The target is the tail terminator from Methylobacteriaceae.

Target sequence: MPSKREQVIEAVAALVKAALPKAAHYRNEVKQRTIPTNGYVNVDDGDPGDPEVTLNPTTWIYEHELPVEVAANAYGTKTAEQRLDAMLQAIGGAVAADRTLGGLCDYLQVSAAATEPLTAEGAKVSRLAVVGITAVYGTTDPLN

Starting antibody Fv: VH: QITLKESGPTLVKPTQTLTLTCTVSGFSIRLYGIHWIRQPPGKALEWLGVIYTNRATDYNAAFMSRLTITKDNSKNQVVLTMNNMDPVDTATYYCARFNKYMQAALYWGQGTLVTVSS VL: DIQMTQSPSSLSASVGDRVTITCKASQDISSYLAWYQQKPGKAPKLLIYDASTRHTGVPDRFSGSGYGTDFTFTISSLQPEDIATYFCQQGRSSEYTFGQGTKLEIK

In silico complex, binder last:
Amino acid sequence: MPSKREQVIEAVAALVKAALPKAAHYRNEVKQRTIPTNGYVNVDDGDPGDPEVTLNPTTWIYEHELPVEVAANAYGTKTAEQRLDAMLQAIGGAVAADRTLGGLCDYLQVSAAATEPLTAEGAKVSRLAVVGITAVYGTTDPLN
Amino acid sequence: QITLKESGPTLVKPTQTLTLTCTVSGFSIRLYGIHWIRQPPGKALEWLGVIYTNRATDYNAAFMSRLTITKDNSKNQVVLTMNNMDPVDTATYYCARFNKYMQAALYWGQGTLVTVSS
Amino acid sequence: DIQMTQSPSSLSASVGDRVTITCKASQDISSYLAWYQQKPGKAPKLLIYDASTRHTGVPDRFSGSGYGTDFTFTISSLQPEDIATYFCQQGRSSEYTFGQGTKLEIK
């Protein structure tokens, strides 16, 4: 049975994948990638940081921000900017529809994305954004 | 506006440990890795290492025995520690943010010159 | 590691001239090559990535080409504000390496 930390990461990745089922999805990808026609998503485990510890019962509470990289190409009549915006809206909508990951976390929050232009070899116009998805969750043991 | 700023001592004696701090604003080091690069006077830039969002690090093999990169997410700061400094380590030290698709540094600090001498 | 060799090490040219700088990698780096401009006392500025793609806001007079081991950077019509040191960087290996630079001066 995976740790609470691992369950949260997997649930965030699943939520994003469900929001963008046609995109290519990766976890902790560090290699350069060409951006597929339906876009690219990479979920990074991030850093759970230092927990707040409570009593009665003893609980380690994390504010765990996961970086989510999202990239899009221009395609058809849509610009890379338009397609990236649609992908970001889909993620935001999925978070708004399930702010607790089905009860796995106390609260799920999304940061505002900053976008950067990216133009790949072969005349494709593309754009990239990094979005922070923060899950607030408690566990009875930092390693569990 | 994205900024990175290096701070620390500008003069270090041989054998001492250098500690430099990169203070970042305009983005979160929870979301982006931070790299260290140095440039000896009149010479090529040398990549030193990176700390990723999850605190994993990669170091240039030539420096890895002397080099540690750590971070404090709450202060938005990354710290470079380099042991056993030598006059050949005299350089301008930069912190920078790379882009994974470009494999290149988009944002650089202003740099800080560190002189290693008796 | 992958060594990057630039030529020439320095270059003098007149305003309006076409300037060409070359960079050679010690092994195949595909198109993972960036070009930077660095003015005295300043941090480098990214001009070109992926061998030939201009970063946003970089003037059209700057261009790059090449693949594999041999790369070329060109300023089509030199302007007074282009006086700087230019250098390449390979991005094929995560242990990034840089060319030694080309100092560009006005005649």

All structures and binding effects here are predicted, not measured.

## Round 1

Is the variant with H:Y32F and L:S94N predicted to gain or lose affinity? (H: and L: mark the antibody's heavy and light chains, each numbered sequentially; target residues have no prefix.)

Result: It gains predicted affinity and becomes the baseline, the design on which new substitutions are made. Without its hydroxyl, H:F32 in CDR-H1 keeps V130 and adds A114, suggesting a better match to this nonpolar patch. L:N94 only grazes K31. Neither substitution can be credited separately.

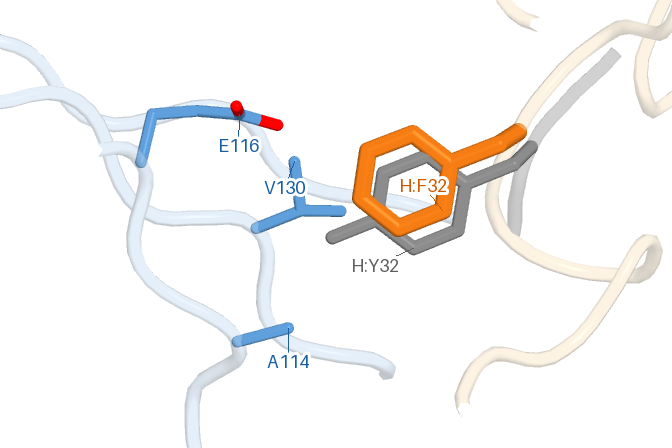
H:Y32F, with the old side chain gray, the new one orange, and target residues A114, E116 and V130 blue. In every panel, a dashed line is a polar contact in that particular model; the text goes by what most predictions agree on, which may be fewer bonds.

## Round 2

Is H:Y101L better, worse or the same as the baseline for predicted binding?

Result: Far better, and it is carried forward. In CDR-H3, the tyrosine lies against R33 and I35, with a backbone hydrogen bond to R33. Leucine gives up R33 and nestles among I35, T119 and L128. A smaller, aliphatic side chain probably fits this largely hydrophobic site better.

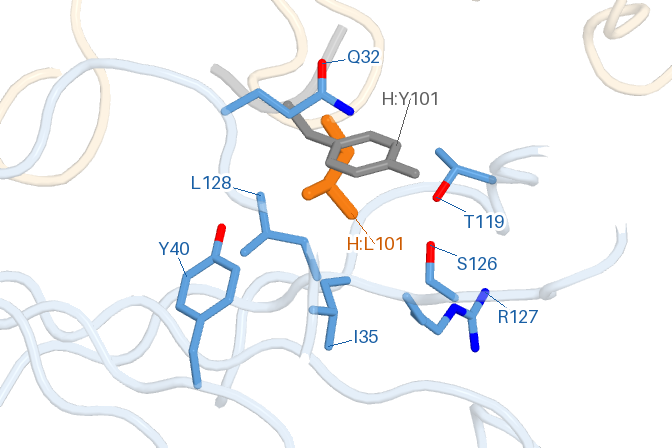
H:Y101L with target residues including I35, T119 and L128.

## Round 3

How is the variant with H:Y52W and L:Y49R expected to fare against the baseline?

Result: It fares worse and is set aside. Tryptophan loses the contact H:Y52 makes with V30. In the framework, L:R49 retains the T119 and A120 contacts and adds a hydrogen bond to T119, but H:L101 loses that residue. The lost packing may outweigh the extra bond.

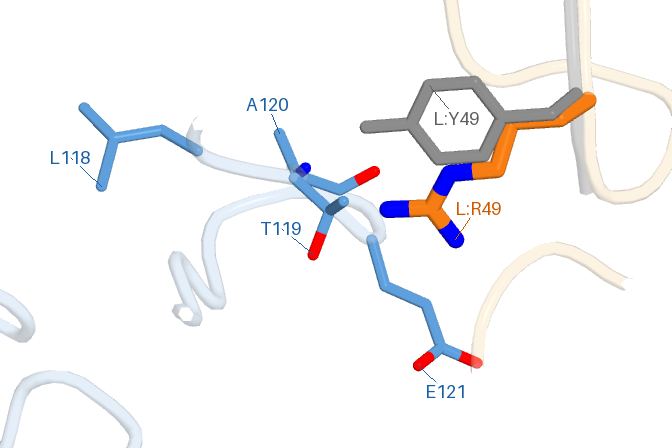
L:Y49R with target residues L118, T119, A120 and E121.

## Round 4

With H:T53R and H:K100H, is predicted binding increased, decreased or unchanged?

Result: Sharply decreased, so the baseline stays. Beforehand, H:T53 rests on P67, while H:K100 forms a salt bridge with E69 and a hydrogen bond to the E29 backbone. The variant cannot be placed reliably, so its contacts are unknown. A shorter, mostly neutral histidine could lose the bridge, or arginine could crowd P67.

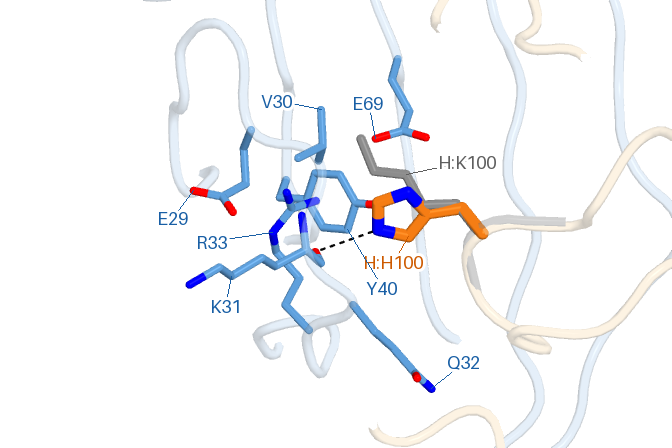
H:K100H with target residues including E29, Y40 and E69.

## Round 5

Does the variant with H:N99I and L:Y32W gain or lose modelled affinity?

Result: It gains modelled affinity, and both substitutions are kept. H:I99 replaces a hydrogen bond to E116 with packing, and H:F32 now reaches E116 too. In CDR-L1, tyrosine only brushes Q32, whereas tryptophan lies against R33. Added packing at either site could explain the gain.

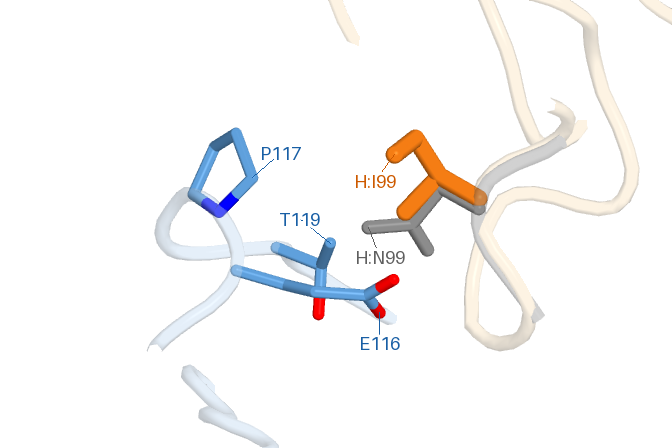
H:N99I with target residues E116, P117 and T119.

## Round 6

Is predicted binding better, worse or the same with H:Y52P and H:M102W?

Result: Far worse, and neither is kept. Proline loses the V30 contact and may distort CDR-H2. Methionine sits against T119, but tryptophan merely skims P117 and T119, perhaps because it is too bulky. Neighbouring H:L101 also loses T119 and R127.

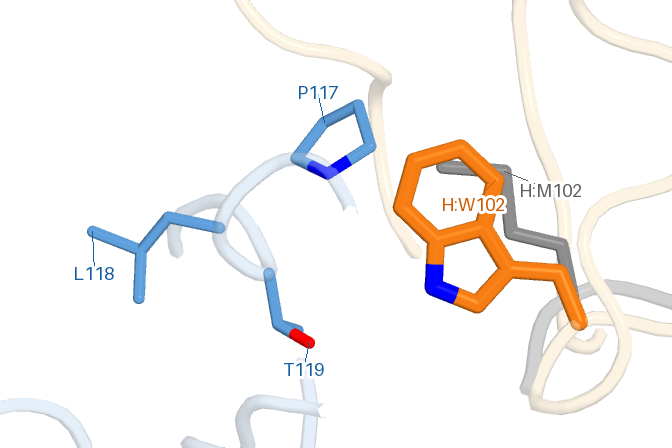
H:M102W with target residues P117, L118 and T119.

## Round 7

How does L:W32D fare against the baseline in the prediction?

Result: It fares worse, so tryptophan stays. Aspartate keeps the contact with R33 and adds a salt bridge, yet H:L101 and H:M102 both lose T119. The aromatic ring may support CDR-H3 packing in a way that a charge pair cannot.

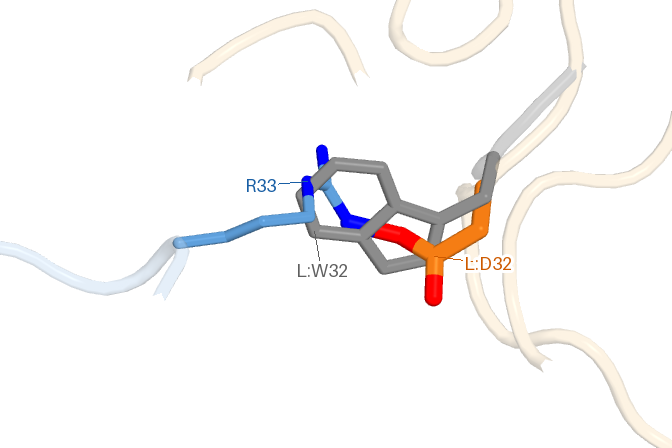
L:W32D with target residue R33.

## Round 8

Do L:S93D and L:N94L leave computed binding increased, decreased or unchanged?

Result: Decreased, and both are dropped. The backbone hydrogen bond from L:S93 to K31 gives way to a glancing contact, and L:L94 loses asparagine's faint contacts with V30 and K31. The salt bridge from H:R97 to E116 also disappears, so the cost may extend beyond CDR-L3.

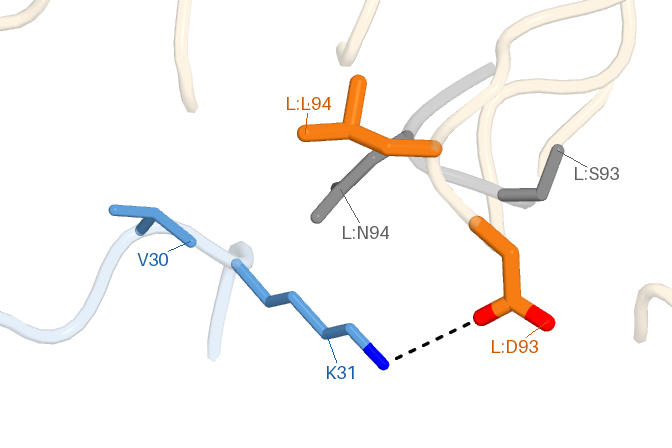
L:S93D and L:N94L with target residues V30 and K31.

## Round 9

Is the variant with H:R30K, L:D50T and L:H55N expected to gain or lose affinity?

Result: It gains predicted affinity, and all three enter the baseline. H:K30 forms a salt bridge with E65, which arginine scarcely reaches. L:T50 turns a marginal contact into a hydrogen bond to the A120 backbone, and removing aspartate may ease repulsion from E121, which now bonds to L:S31. Neither L:H55 nor L:N55 holds a target contact. The individual contributions are unresolved.

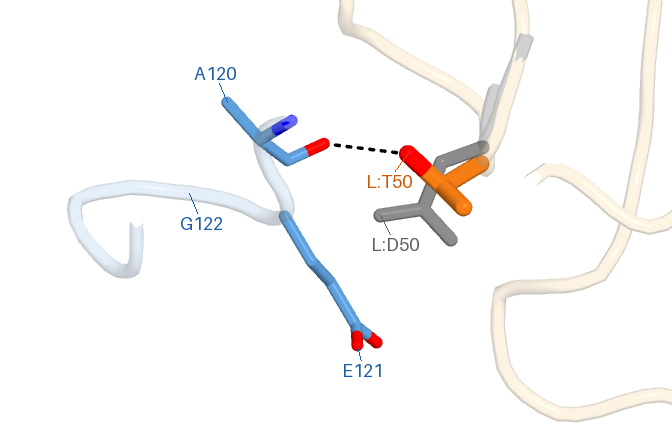
L:D50T with target residues A120, E121 and G122.

## Round 10

Is modelled binding better, worse or the same with H:R55Y and H:R97K?

Result: Worse, so both arginines stay. H:Y55 offers D47 a hydrogen bond in place of a salt bridge, and H:N73 loses its own bond to D47. H:K97 still pairs with E116. Weaker engagement of D47 is a plausible cause, though the lysine may contribute.

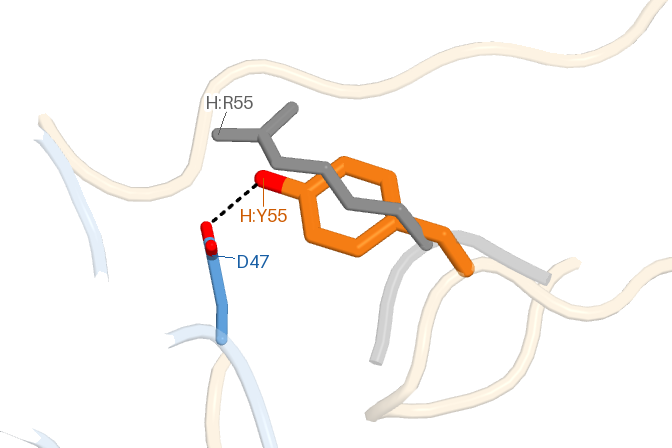
H:R55Y with target residue D47.

## Round 11

How is the variant with H:Y52V, H:N54R and H:F98E predicted to fare?

Result: It fares far worse and is discarded. H:V52 loses V30, and H:R54 trades packing on G46 for fleeting contacts with D47, G49 and D50. H:E98, like the phenylalanine, hardly touches E116, but its negative charge may help explain why H:R97 loses its salt bridge there. Hydrogen bonds to D44 and D47 also go.

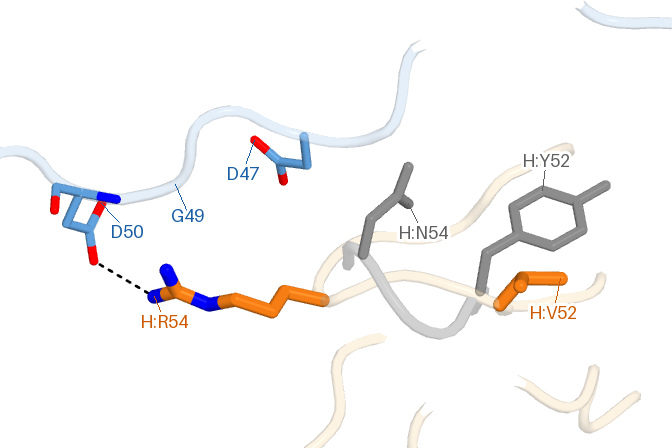
H:N54R and H:Y52V with target residues D47, G49 and D50, the old binder overlaid on the new pose.

## Round 12

With H:F32Y and H:K100R, is expected binding increased, decreased or unchanged?

Result: Decreased, and the baseline holds. H:Y32 keeps V130 and bonds to the A114 backbone, but stops packing against A114 and E116. H:R100 retains its links to E29 and E69, adds bonds to the V30 and K31 backbone, and loses the bond to Y40. Extra hydrogen bonds do not guarantee improvement, possibly because burying polar groups has a cost.

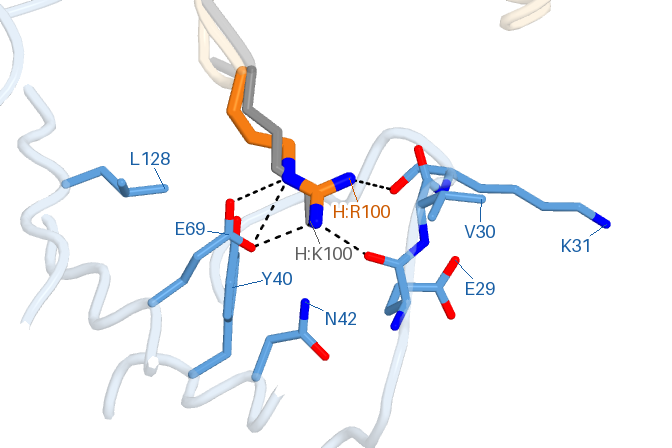
H:K100R with target residues including E29, V30, K31, Y40 and E69.

## Round 13

Does the variant with H:K30R and L:W32Y gain or lose computed affinity?

Result: Neither; computed affinity is about unchanged, and the baseline stays. Tyrosine rests on Q32, as tryptophan now does. Arginine loses the E65 salt bridge and L:T50 loses its bond to A120. The contacts do not explain why these losses cost so little.

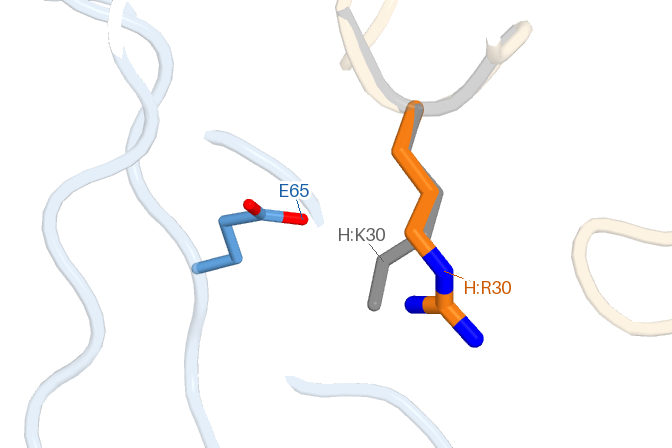
H:K30R with target residue E65.

## Round 14

Is L:T50K better, worse or the same for predicted binding?

Result: About the same, so threonine remains. Lysine exchanges the A120 backbone bond for a salt bridge with E121, while H:K100 loses its bond to Y40. The gains and losses appear to balance.

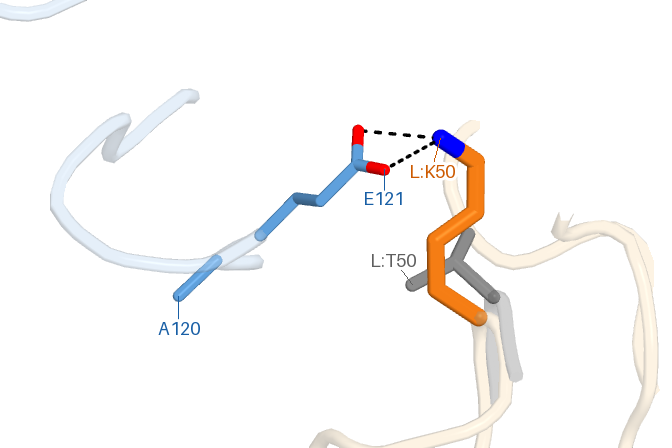
L:T50K with target residues A120 and E121.

## Round 15

How is H:R97S expected to fare against the baseline?

Result: It fares far worse and is not kept. Arginine at the base of CDR-H3 forms a salt bridge with E116, which a short, neutral serine cannot supply. The variant has no dependable modelled placement, so the lost bridge is only a likely cause; loop shape could also matter.

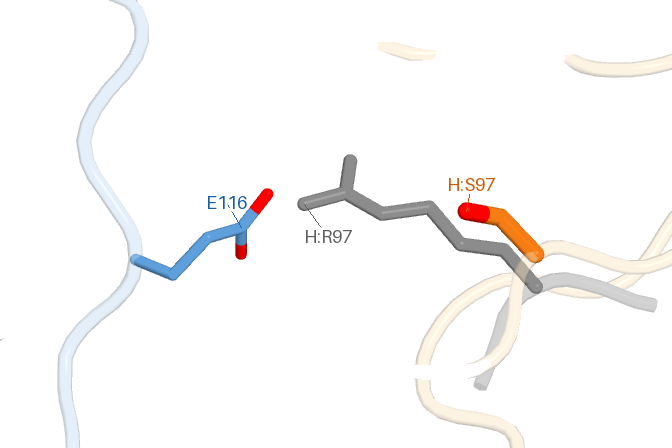
H:R97S with target residue E116.

## Round 16

Do H:K30R, H:I99N and L:R92Y leave predicted binding increased, decreased or unchanged?

Result: Decreased, and none is kept. H:R30 again loses the E65 bridge. H:N99 hydrogen-bonds to E116 instead of packing against it, and H:F32 loses E116 too. Neither L:R92 nor L:Y92 steadily engages the target. Together with round 5, this suggests that packing around E116 helps.

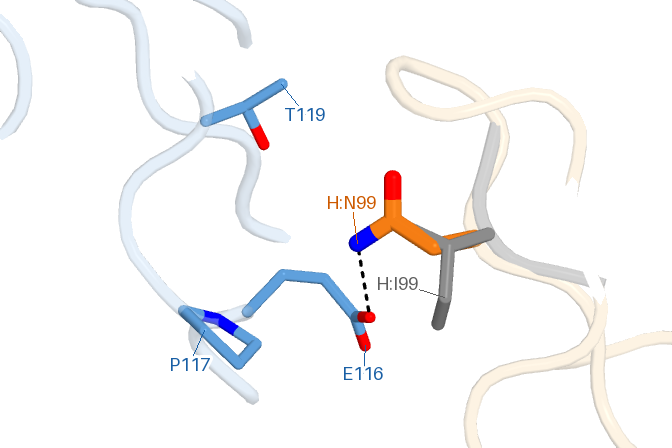
H:I99N with target residues E116, P117 and T119.

## Round 17

Is the variant with H:K30I, H:L101I and L:R92T predicted to gain or lose affinity?

Result: It loses predicted affinity and is set aside. H:I30 touches E65 but cannot pair with its charge. H:I101 keeps I35, T119, R127 and L128 but loses Q32 and S126, perhaps because it branches closer to the backbone. L:T92, like arginine, makes no lasting contact.

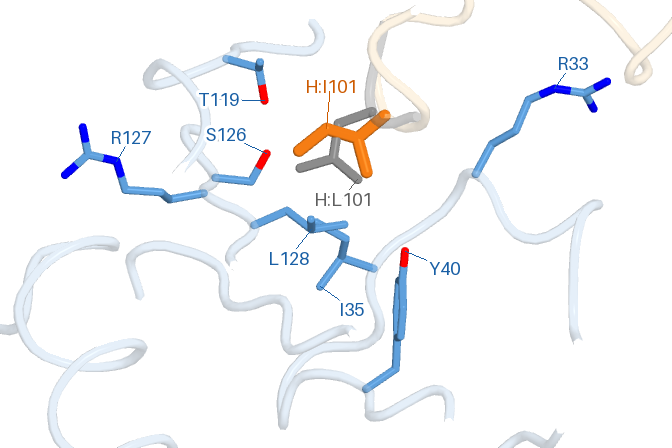
H:L101I with target residues including I35, T119, S126, R127 and L128.

## What the target wants

The best design is the round 9 baseline, predicted to bind far better than the start. It carries H:R30K, H:Y32F, H:N99I, H:Y101L, L:Y32W, L:D50T, L:H55N and L:S94N.

Final sequence: VH: QITLKESGPTLVKPTQTLTLTCTVSGFSIKLFGIHWIRQPPGKALEWLGVIYTNRATDYNAAFMSRLTITKDNSKNQVVLTMNNMDPVDTATYYCARFIKLMQAALYWGQGTLVTVSS VL: DIQMTQSPSSLSASVGDRVTITCKASQDISSWLAWYQQKPGKAPKLLIYTASTRNTGVPDRFSGSGYGTDFTFTISSLQPEDIATYFCQQGRSNEYTFGQGTKLEIK

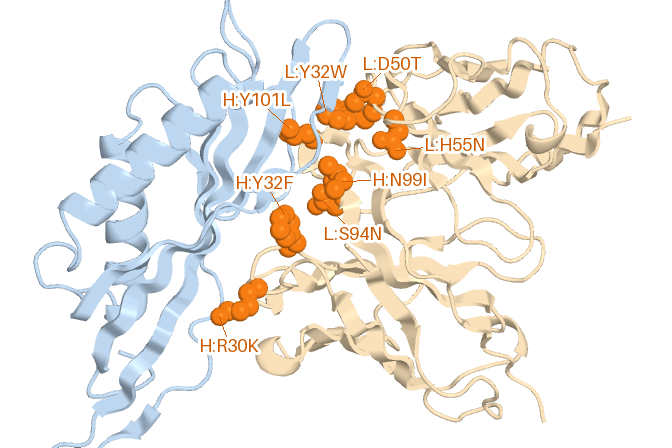
The final complex, with the target pale blue, the binder pale orange and the substituted side chains as orange spheres.

The predictions favor close nonpolar packing combined with positive charges facing the target's acidic residues. The clearest evidence comes from single substitutions: leucine over tyrosine at H:101, among I35, T119 and L128; arginine over serine at H:97, opposite E116; and tryptophan over aspartate at L:32, where tyrosine also seems tolerated.

Combined substitutions more tentatively favor H:F32 and H:I99 around E116, H:Y52 on V30, H:M102 and L:Y49 on T119, H:R55 opposite D47, and H:K100 opposite E69. There is more latitude at L:50, where threonine and lysine do about equally well, and apparently between lysine and arginine at H:30.

The predictions discourage removing the positive charges facing D47, E69 and E116, putting large rings at H:101 or H:102, and giving up packing merely to add a hydrogen bond or salt bridge.